# Editing a minibinder against a CdiI immunity protein domain

Target, a CdiI immunity protein domain-containing protein (possibly one domain of it): MIKLMPDYQCFPLWEYDEFGLVANLNPEDLPISKVLIDKLILWSDMYDETLCLDDPINSAFKSIQDERKFKLLGSELFDLLREELTGQYDVIYQS

Starting minibinder, 68 residues: NYLLFLLKKFLQNPSFYGALLEAAQEFRKEVKEELKKGEISEEEAKEKLKEFAEMQEEIEEEIRKARQ

Computed backbone of the complex, before any changes:
Amino acid sequence: MIKLMPDYQCFPLWEYDEFGLVANLNPEDLPISKVLIDKLILWSDMYDETLCLDDPINSAFKSIQDERKFKLLGSELFDLLREELTGQYDVIYQS
Amino acid sequence: NYLLFLLKKFLQNPSFYGALLEAAQEFRKEVKEELKKGEISEEEAKEKLKEFAEMQEEIEEEIRKARQ
């Protein structure tokens, strides 16, 4: 199972089994299109831009509009991932 | 409460899911070692892994709440 889930300074794709977390997956290692790989990396970069290195607990999007844009893109990536990985991997999205 | 203490520590670290992954990998390795040494049965190993997975889910839920 693959979960789409953003985190700081890592890939937004996580492998799970029945006992939880297994790996952080590089999108380039998946059988998905280059366009989708690039979109996943850009989306991860958007999340990394919220990181306040001096005060990580207060990391946040600069506006509610940026946060909404990020969530909308996440939903689109989830649909694309599920479509391109059909029959090979189960995909879930954790917003 | 150990779960709350761990959660607070991880929320101050920007790579929280990475740290959770490392802890999960280490725990799986420990359970595999105990099983191989005969210190636990296969059923006991599965139960330990299941309990750890439940704690992982609780921690992940707290991360989601903190990031809303």
């Amino acid at each position: 199972m693959i979960k789409l889930m953003p985190d700081y300074q890592c890939f937004p794709l996580w492998e799970y089994d029945e006992f939880g977390l297994v790996a952080n997956l590089n999108p380039e290692d998946l059988p998905i299109s280059k366009v989708l790989i690039d979109k996943l990396i850009l989306w991860s970069d958007m999340y990394d831009e919220t990181l306040c290195l001096d005060d990580p607990i207060n990391s946040a999007f600069k506006s509610i509009q940026d946060e909404r844009k990020f969530k909308l893109l996440g939903s689109e990536l989830f649909d694309l991932l599920r479509e391109e990985l059909t029959g090979q991997y189960d995909v879930i999205y954790q917003s | 409460n150990y779960l709350l203490f761990l959660l607070k520590k991880f929320l101050q670290n920007p790579s929280f899911y990475g740290a959770l992954l490392e802890a999960a990998q280490e725990f799986r390795k420990e359970v595999k070692e105990e099983l191989k040494k005969g210190e636990i049965s296969e059923e006991e190993a599965k139960e330990k892994l299941k309990e750890f997975a439940e704690m992982q889910e609780e921690i992940e839920e707290e991360i989601r709440k903190a990031r809303q």

All structures and binding effects described here were predicted by computation, and none was measured.

## The site

The target offered a surface of strands and loops, with its Asp7 and Trp14 at one end of the site and its Asp17–Leu21 loop at the other. Below, target residues are always marked as such, and all others belong to the binder.

On the binder's helix 2, Tyr17 lay against target Met5, Asp7 and Trp14, while Leu20 and Leu21 made nonpolar contacts. Arg28 formed a salt bridge with target Asp17. On helix 3, Leu49 and Ala53 touched target Phe19, Glu60 paired with target Lys3, and Arg67 paired with target Asp7.

Each mutant was built on the incumbent, the best design up to that point, and compared with it.

## p.Tyr17Gln, p.Lys50Arg and p.Ala53Lys

When p.Tyr17Gln, p.Lys50Arg and p.Ala53Lys were introduced, predicted binding improved. Gln17 kept the tyrosine's contacts and added a hydrogen bond to target Tyr16. Arg50 settled against target Phe19, and Lys53 reached the backbone of target Glu18. Either new hydrogen bond could have helped. All three edits were carried forward.

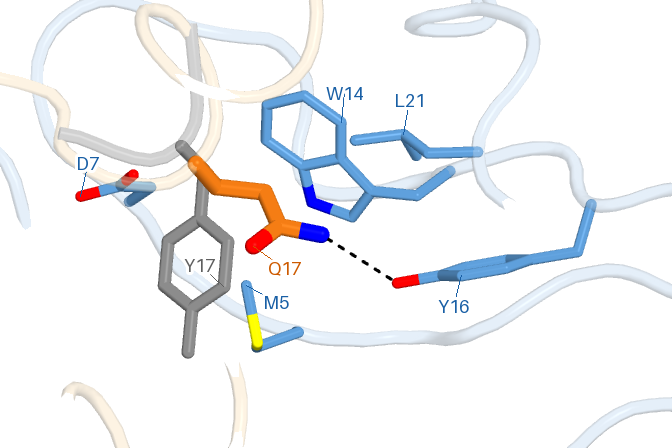
p.Tyr17Gln near target Met5, Trp14 and Tyr16, with the old side chain gray, the new one orange and target residues blue. The close-ups each come from a single predicted structure, whose polar contacts are dashed; the text follows the consensus of the predictions, so the two can differ.

## p.Phe16Arg

The predicted effect of p.Phe16Arg was favorable. Both residues made the same backbone hydrogen bond from helix 2 to target Asp7, while Arg67 gained contact with target Met5. A positive charge may have suited the nearby aspartate, although no new salt bridge appeared. This mutant became the incumbent.

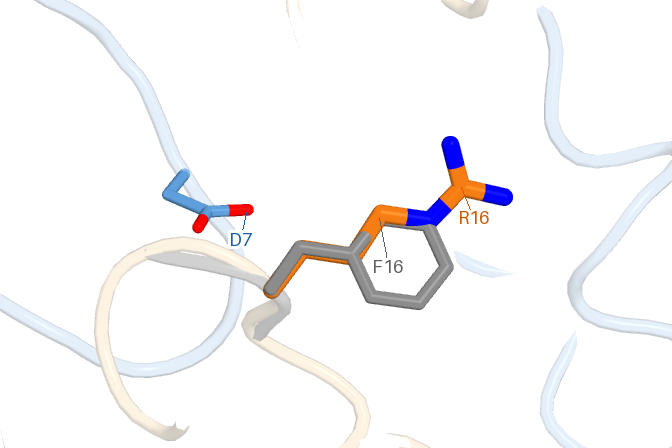
p.Phe16Arg beside target Asp7.

## p.Gln17Trp, p.Gln25Phe and p.Arg28Met

With p.Gln17Trp, p.Gln25Phe and p.Arg28Met, the binder was predicted to fall far behind the incumbent. No reliable complex emerged. The old helix 2 residues had made polar bonds to target Tyr16, Val22 and the Asp17–Leu21 loop, which largely nonpolar replacements probably could not sustain. The edits were dropped.

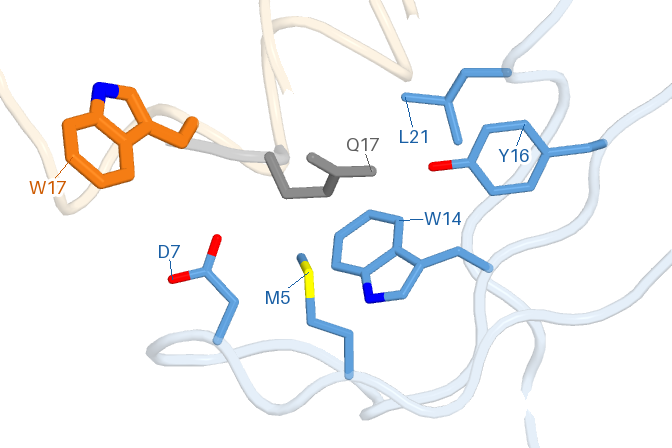
p.Gln17Trp laid onto the earlier design's pose, near target Trp14 and Tyr16.

## p.Ser15Asn and p.Gln56Ser

The mutant carrying p.Ser15Asn and p.Gln56Ser was expected to bind more loosely and was discarded. In the loop before helix 2, Asn15 traded a hydrogen bond to target Asp7 for one to the backbone of target Tyr8. On helix 3, Ser56 lost glutamine's contacts with target Gly20 and Leu21, presumably because it was too short.

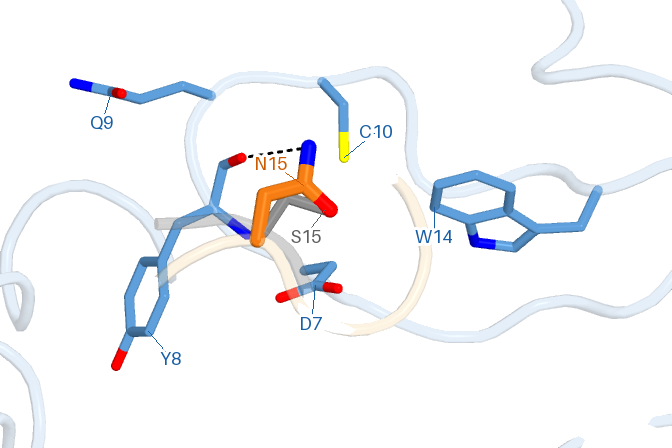
p.Ser15Asn beside target Asp7 and Tyr8.

## p.Ala24Gln and p.Lys53His

Introducing p.Ala24Gln and p.Lys53His greatly weakened predicted binding, so neither was kept. Gln24, on helix 2, gained a hydrogen bond to the backbone of target Phe19, but His53 lost the one to target Glu18. Leu20 and Gln25 also lost contacts, suggesting that the surrounding fit had been disturbed.

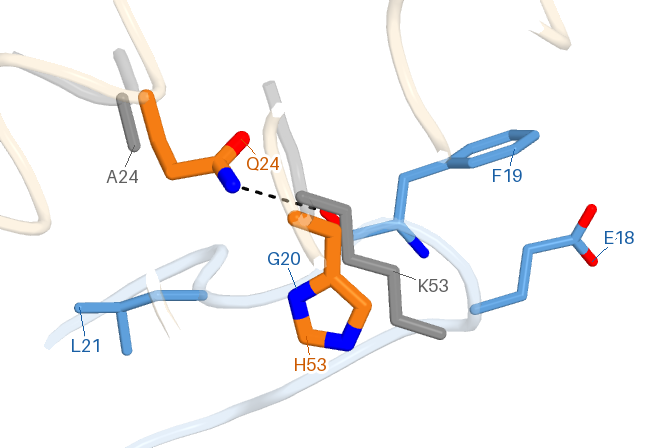
p.Lys53His and p.Ala24Gln around target Glu18 through Leu21.

## p.Lys46Trp and p.Glu60Val

The pair p.Lys46Trp and p.Glu60Val was computed to be strongly unfavorable and was dropped. The binder could not be placed with confidence. Lys46 had rested on target Phe19, and Glu60 had bonded to target Lys3 and Tyr16. Valine can make neither polar bond, though the bulky tryptophan may also have interfered.

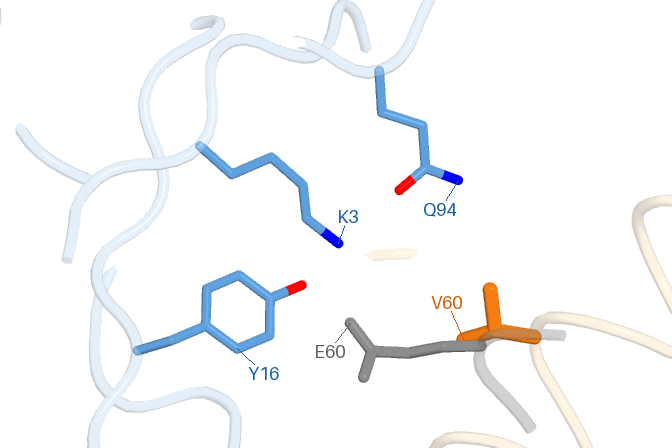
p.Glu60Val near target Lys3, Tyr16 and Gln94.

## p.Leu20Ser

With p.Leu20Ser, the modelled binder greatly underperformed the incumbent. Leucine had nestled against target Leu21, which serine only grazed, and Gln25, Arg50 and Gln56 each lost a contact. This hydrophobic pairing probably helped seat both helices against the target loop. Leu20 stayed.

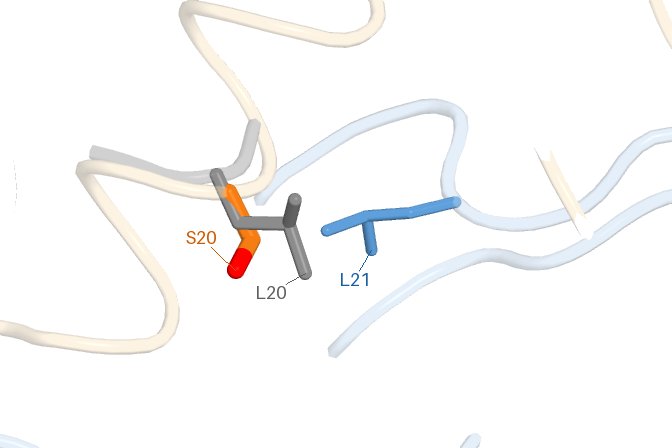
p.Leu20Ser facing target Leu21.

## p.Gln17Val and p.Lys53Gln

Together, p.Gln17Val and p.Lys53Gln gave looser predicted binding and were rejected. Val17 added contact with target Leu21 but could not hydrogen-bond to target Tyr16. Gln53 still touched target Phe19 but no longer held target Glu18. The extra packing apparently did not repay the lost polar bonds.

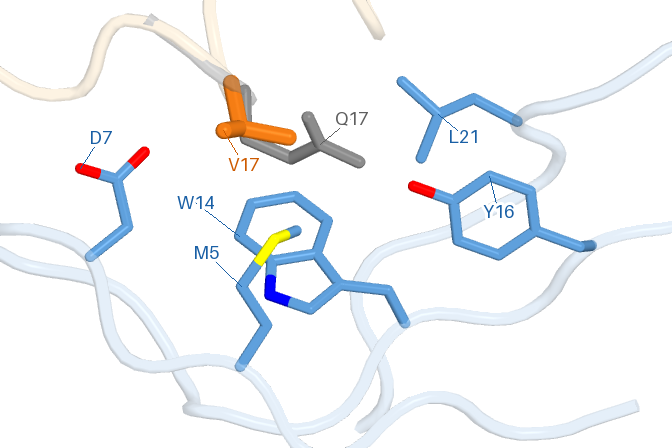
p.Gln17Val among target Trp14, Tyr16 and Leu21.

## p.Gly18Ala, p.Gln56Asp and p.Glu60Asn

When p.Gly18Ala, p.Gln56Asp and p.Glu60Asn were introduced, predicted binding fell sharply. The binding arrangement was too uncertain to interpret. Gly18 had only skimmed target Asp7 and Trp14. Plausible costs were a shorter, acidic residue at 56 near an acidic target loop, and the loss of the charge that paired with target Lys3. The incumbent stood.

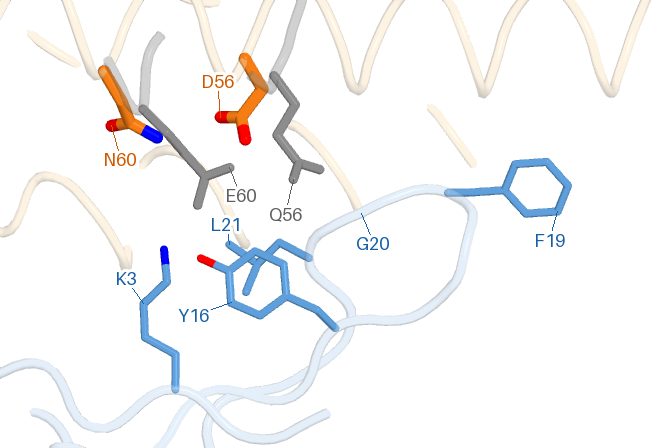
p.Gln56Asp and p.Glu60Asn near target Lys3, Tyr16 and Leu21.

## p.Arg16Ser, p.Arg28Glu and p.Gln56Met

The prediction for p.Arg16Ser, p.Arg28Glu and p.Gln56Met was strongly unfavorable, and none was retained. No dependable complex was found. Charge reversal at 28 may have turned attraction to target Asp17 into repulsion, while methionine lacked the amide suited to bonding the backbone of target Leu21.

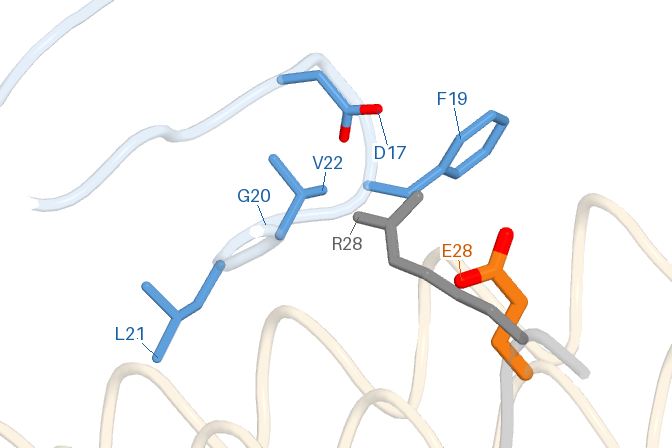
p.Arg28Glu beside target Asp17 and Phe19 through Val22.

## p.Ser15Lys, p.Gly18Trp and p.Leu21Tyr

With p.Ser15Lys, p.Gly18Trp and p.Leu21Tyr, the binder was predicted to perform much like the incumbent. Trp18 spread over target Cys10, Trp14 and Asn24, and Tyr21 kept most of leucine's contacts. Position 15 switched from target Asp7 to target Tyr8, and Arg16 and Arg67 lost their bonds to that aspartate. Gains and losses may have cancelled, and the edits were not adopted.

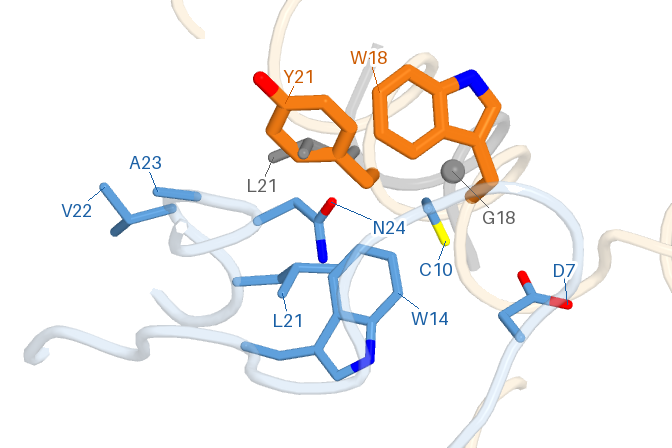
p.Leu21Tyr and p.Gly18Trp near target Cys10, Trp14 and Asn24.

## p.Lys53Gln

Alone, p.Lys53Gln had essentially no predicted effect, so lysine stayed. This time glutamine kept the hydrogen bond to the backbone of target Glu18 as well as contact with target Phe19. A positive charge thus seemed dispensable here, which implicated Val17, alone or in combination, in the earlier paired loss.

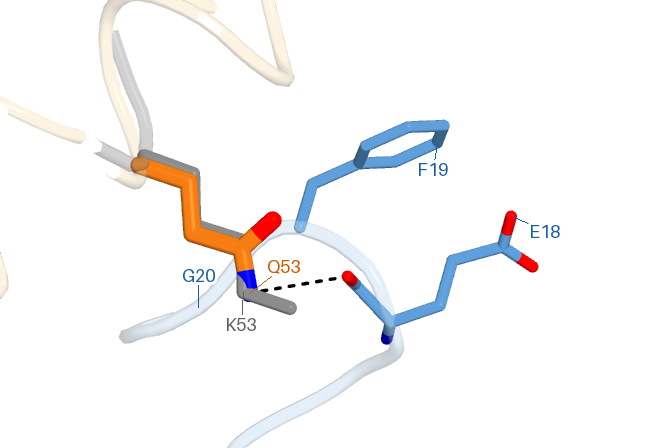
p.Lys53Gln beside target Glu18, Phe19 and Gly20.

## p.Ser15Asn, p.Lys46Glu and p.Gln56Met

Introducing p.Ser15Asn, p.Lys46Glu and p.Gln56Met weakened predicted binding. Asn15 left target Asp7 for the backbone of target Tyr8, Glu46 brought a like charge near target Glu18, and Met56 lost hold of target Gly20 and Leu21. This mutant could not separate those effects, and it was set aside.

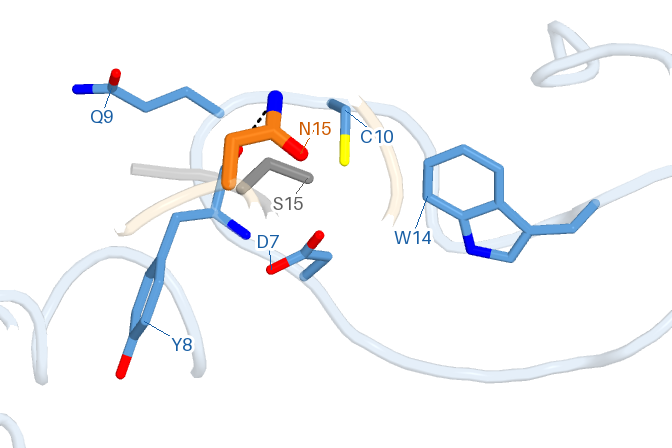
p.Ser15Asn near target Asp7 through Cys10.

## p.Gln12Gly, p.Ser15Asn and p.Gln56Met

The combination of p.Gln12Gly, p.Ser15Asn and p.Gln56Met was computed to be unfavorable and was dropped. Position 12, on helix 1, made no lasting target contact before or after, though glycine can destabilize a helix. Asn15 and Met56 behaved as before, so a loss occurred even without Glu46.

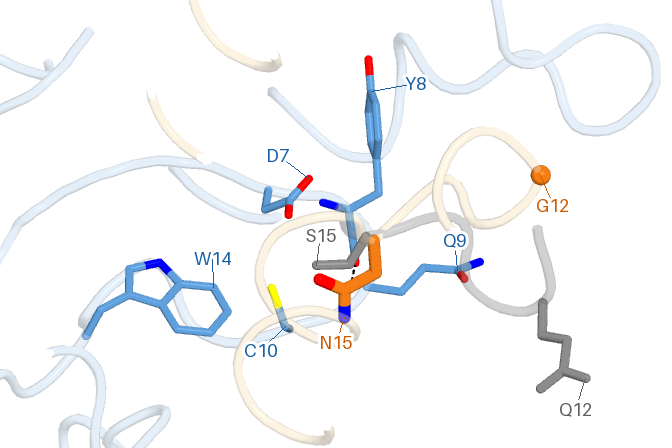
p.Ser15Asn and p.Gln12Gly, shown with target Asp7 and Tyr8.

## p.Gln17Tyr and p.Lys53Ile

With p.Gln17Tyr and p.Lys53Ile, the modelled binder fell far short of the incumbent. The restored tyrosine still lay against target Met5 and Trp14, and isoleucine against target Phe19, but the hydrogen bonds to target Tyr16 and Glu18 disappeared. Packing alone again seemed insufficient. Both edits were rejected.

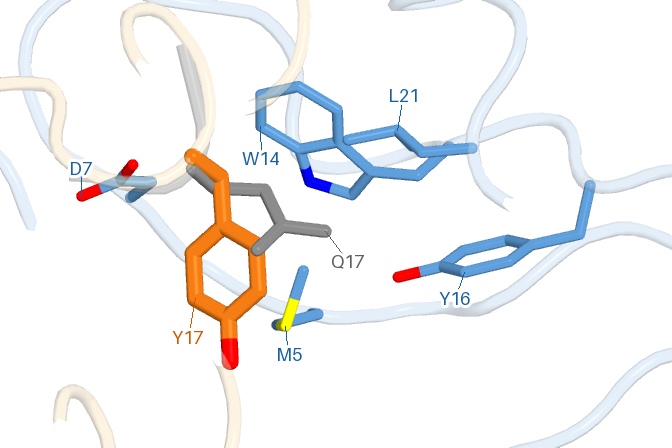
p.Gln17Tyr among target Met5, Trp14 and Tyr16.

## p.Ser15Asn

By itself, p.Ser15Asn left expected binding on par with the incumbent, and serine stayed. Exchanging the hydrogen bond to target Asp7 for one to the backbone of target Tyr8 appeared to be an even trade. That made position 56 the likelier common cause of the earlier losses in mutants carrying Asn15.

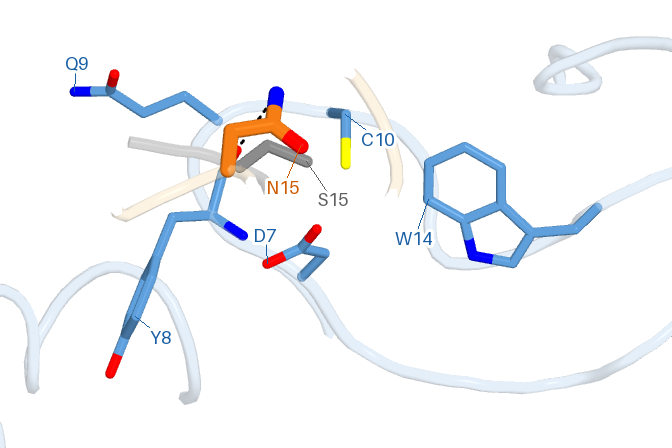
p.Ser15Asn with target Asp7, Tyr8 and Trp14.

## p.Gln56Leu

When p.Gln56Leu was introduced, predicted binding weakened greatly. Glutamine had fitted against target Gly20 and Leu21 and hydrogen-bonded to the latter's backbone. Leucine made no stable contact, and Leu20 and Glu60 also lost packing. This spot apparently needed a polar group with enough reach, so Gln56 stayed.

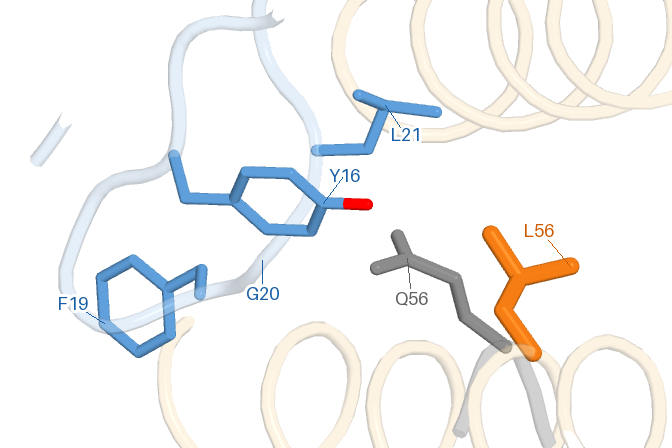
p.Gln56Leu near target Tyr16, Gly20 and Leu21.

## p.Phe10Val and p.Lys48Arg

The predicted effect of p.Phe10Val and p.Lys48Arg was favorable, and both were carried forward. Neither position, on helices 1 and 3 respectively, steadily touched the target before or after. Elsewhere, Pro14 met target Pro56, Ser15 bonded to target Tyr8 and Gly18 to target Asp7, while Arg67 lost its salt bridge. An indirect adjustment was possible, but the contacts did not clearly explain the gain.

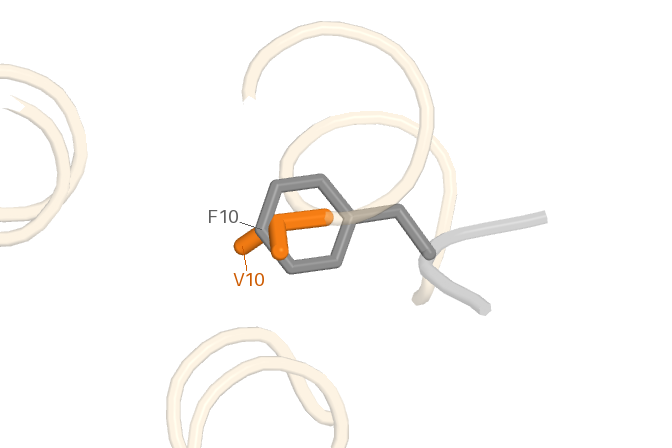
p.Phe10Val, with no target residue close enough to draw.

## p.Lys46Glu

With p.Lys46Glu, the binder was predicted to perform about as well as the incumbent. Glutamate leaned on target Phe19 as lysine had, and its proximity to the negative target Glu18 carried no evident cost. Charge seemed to matter little here, and Lys46 remained.

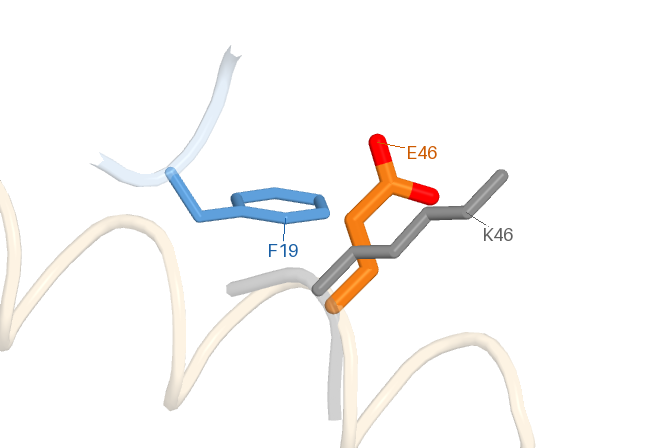
p.Lys46Glu beside target Phe19.

## The final design

The best design carried p.Phe10Val, p.Phe16Arg, p.Tyr17Gln, p.Lys48Arg, p.Lys50Arg and p.Ala53Lys, and was predicted to bind far better than the starting design.

Final sequence: NYLLFLLKKVLQNPSRQGALLEAAQEFRKEVKEELKKGEISEEEAKERLREFKEMQEEIEEEIRKARQ

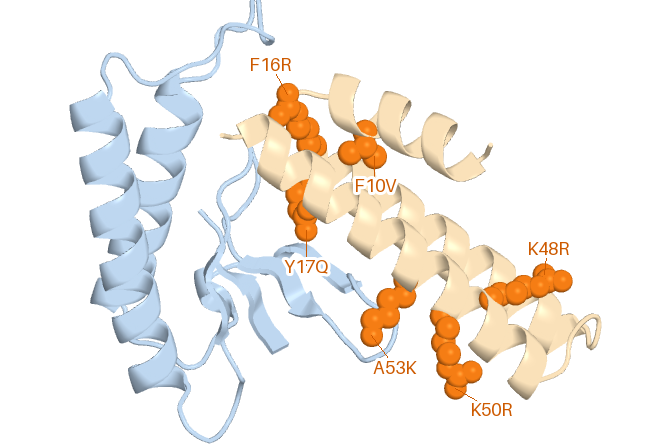
The final complex, with the target pale blue, the binder pale orange and side chains that differ from the start as orange spheres.

## What this target wants from a binder

The predictions favored a binder that combined nonpolar packing on the target's Asp17–Leu21 loop with hydrogen bonds to its backbone. Single edits gave the clearest evidence: hydrophobic Leu20 and the amide of Gln56 both mattered at target Leu21, and arginine was preferred to phenylalanine at 16, near target Asp7.

Combined edits suggested further preferences: glutamine at 17 for target Tyr16, arginine at 28 for target Asp17, and glutamate at 60 for target Lys3 and Tyr16. Position 53 appeared to need a long polar side chain, lysine or glutamine, able to reach the backbone of target Glu18. Asparagine at 15 and glutamate at 46 were tolerated.

The predictions argued against a small polar residue at 20 and, less directly, against removing the charges at 28 and 60. Most consistently, they disfavored replacing the side chains that hydrogen-bonded to the target with nonpolar ones.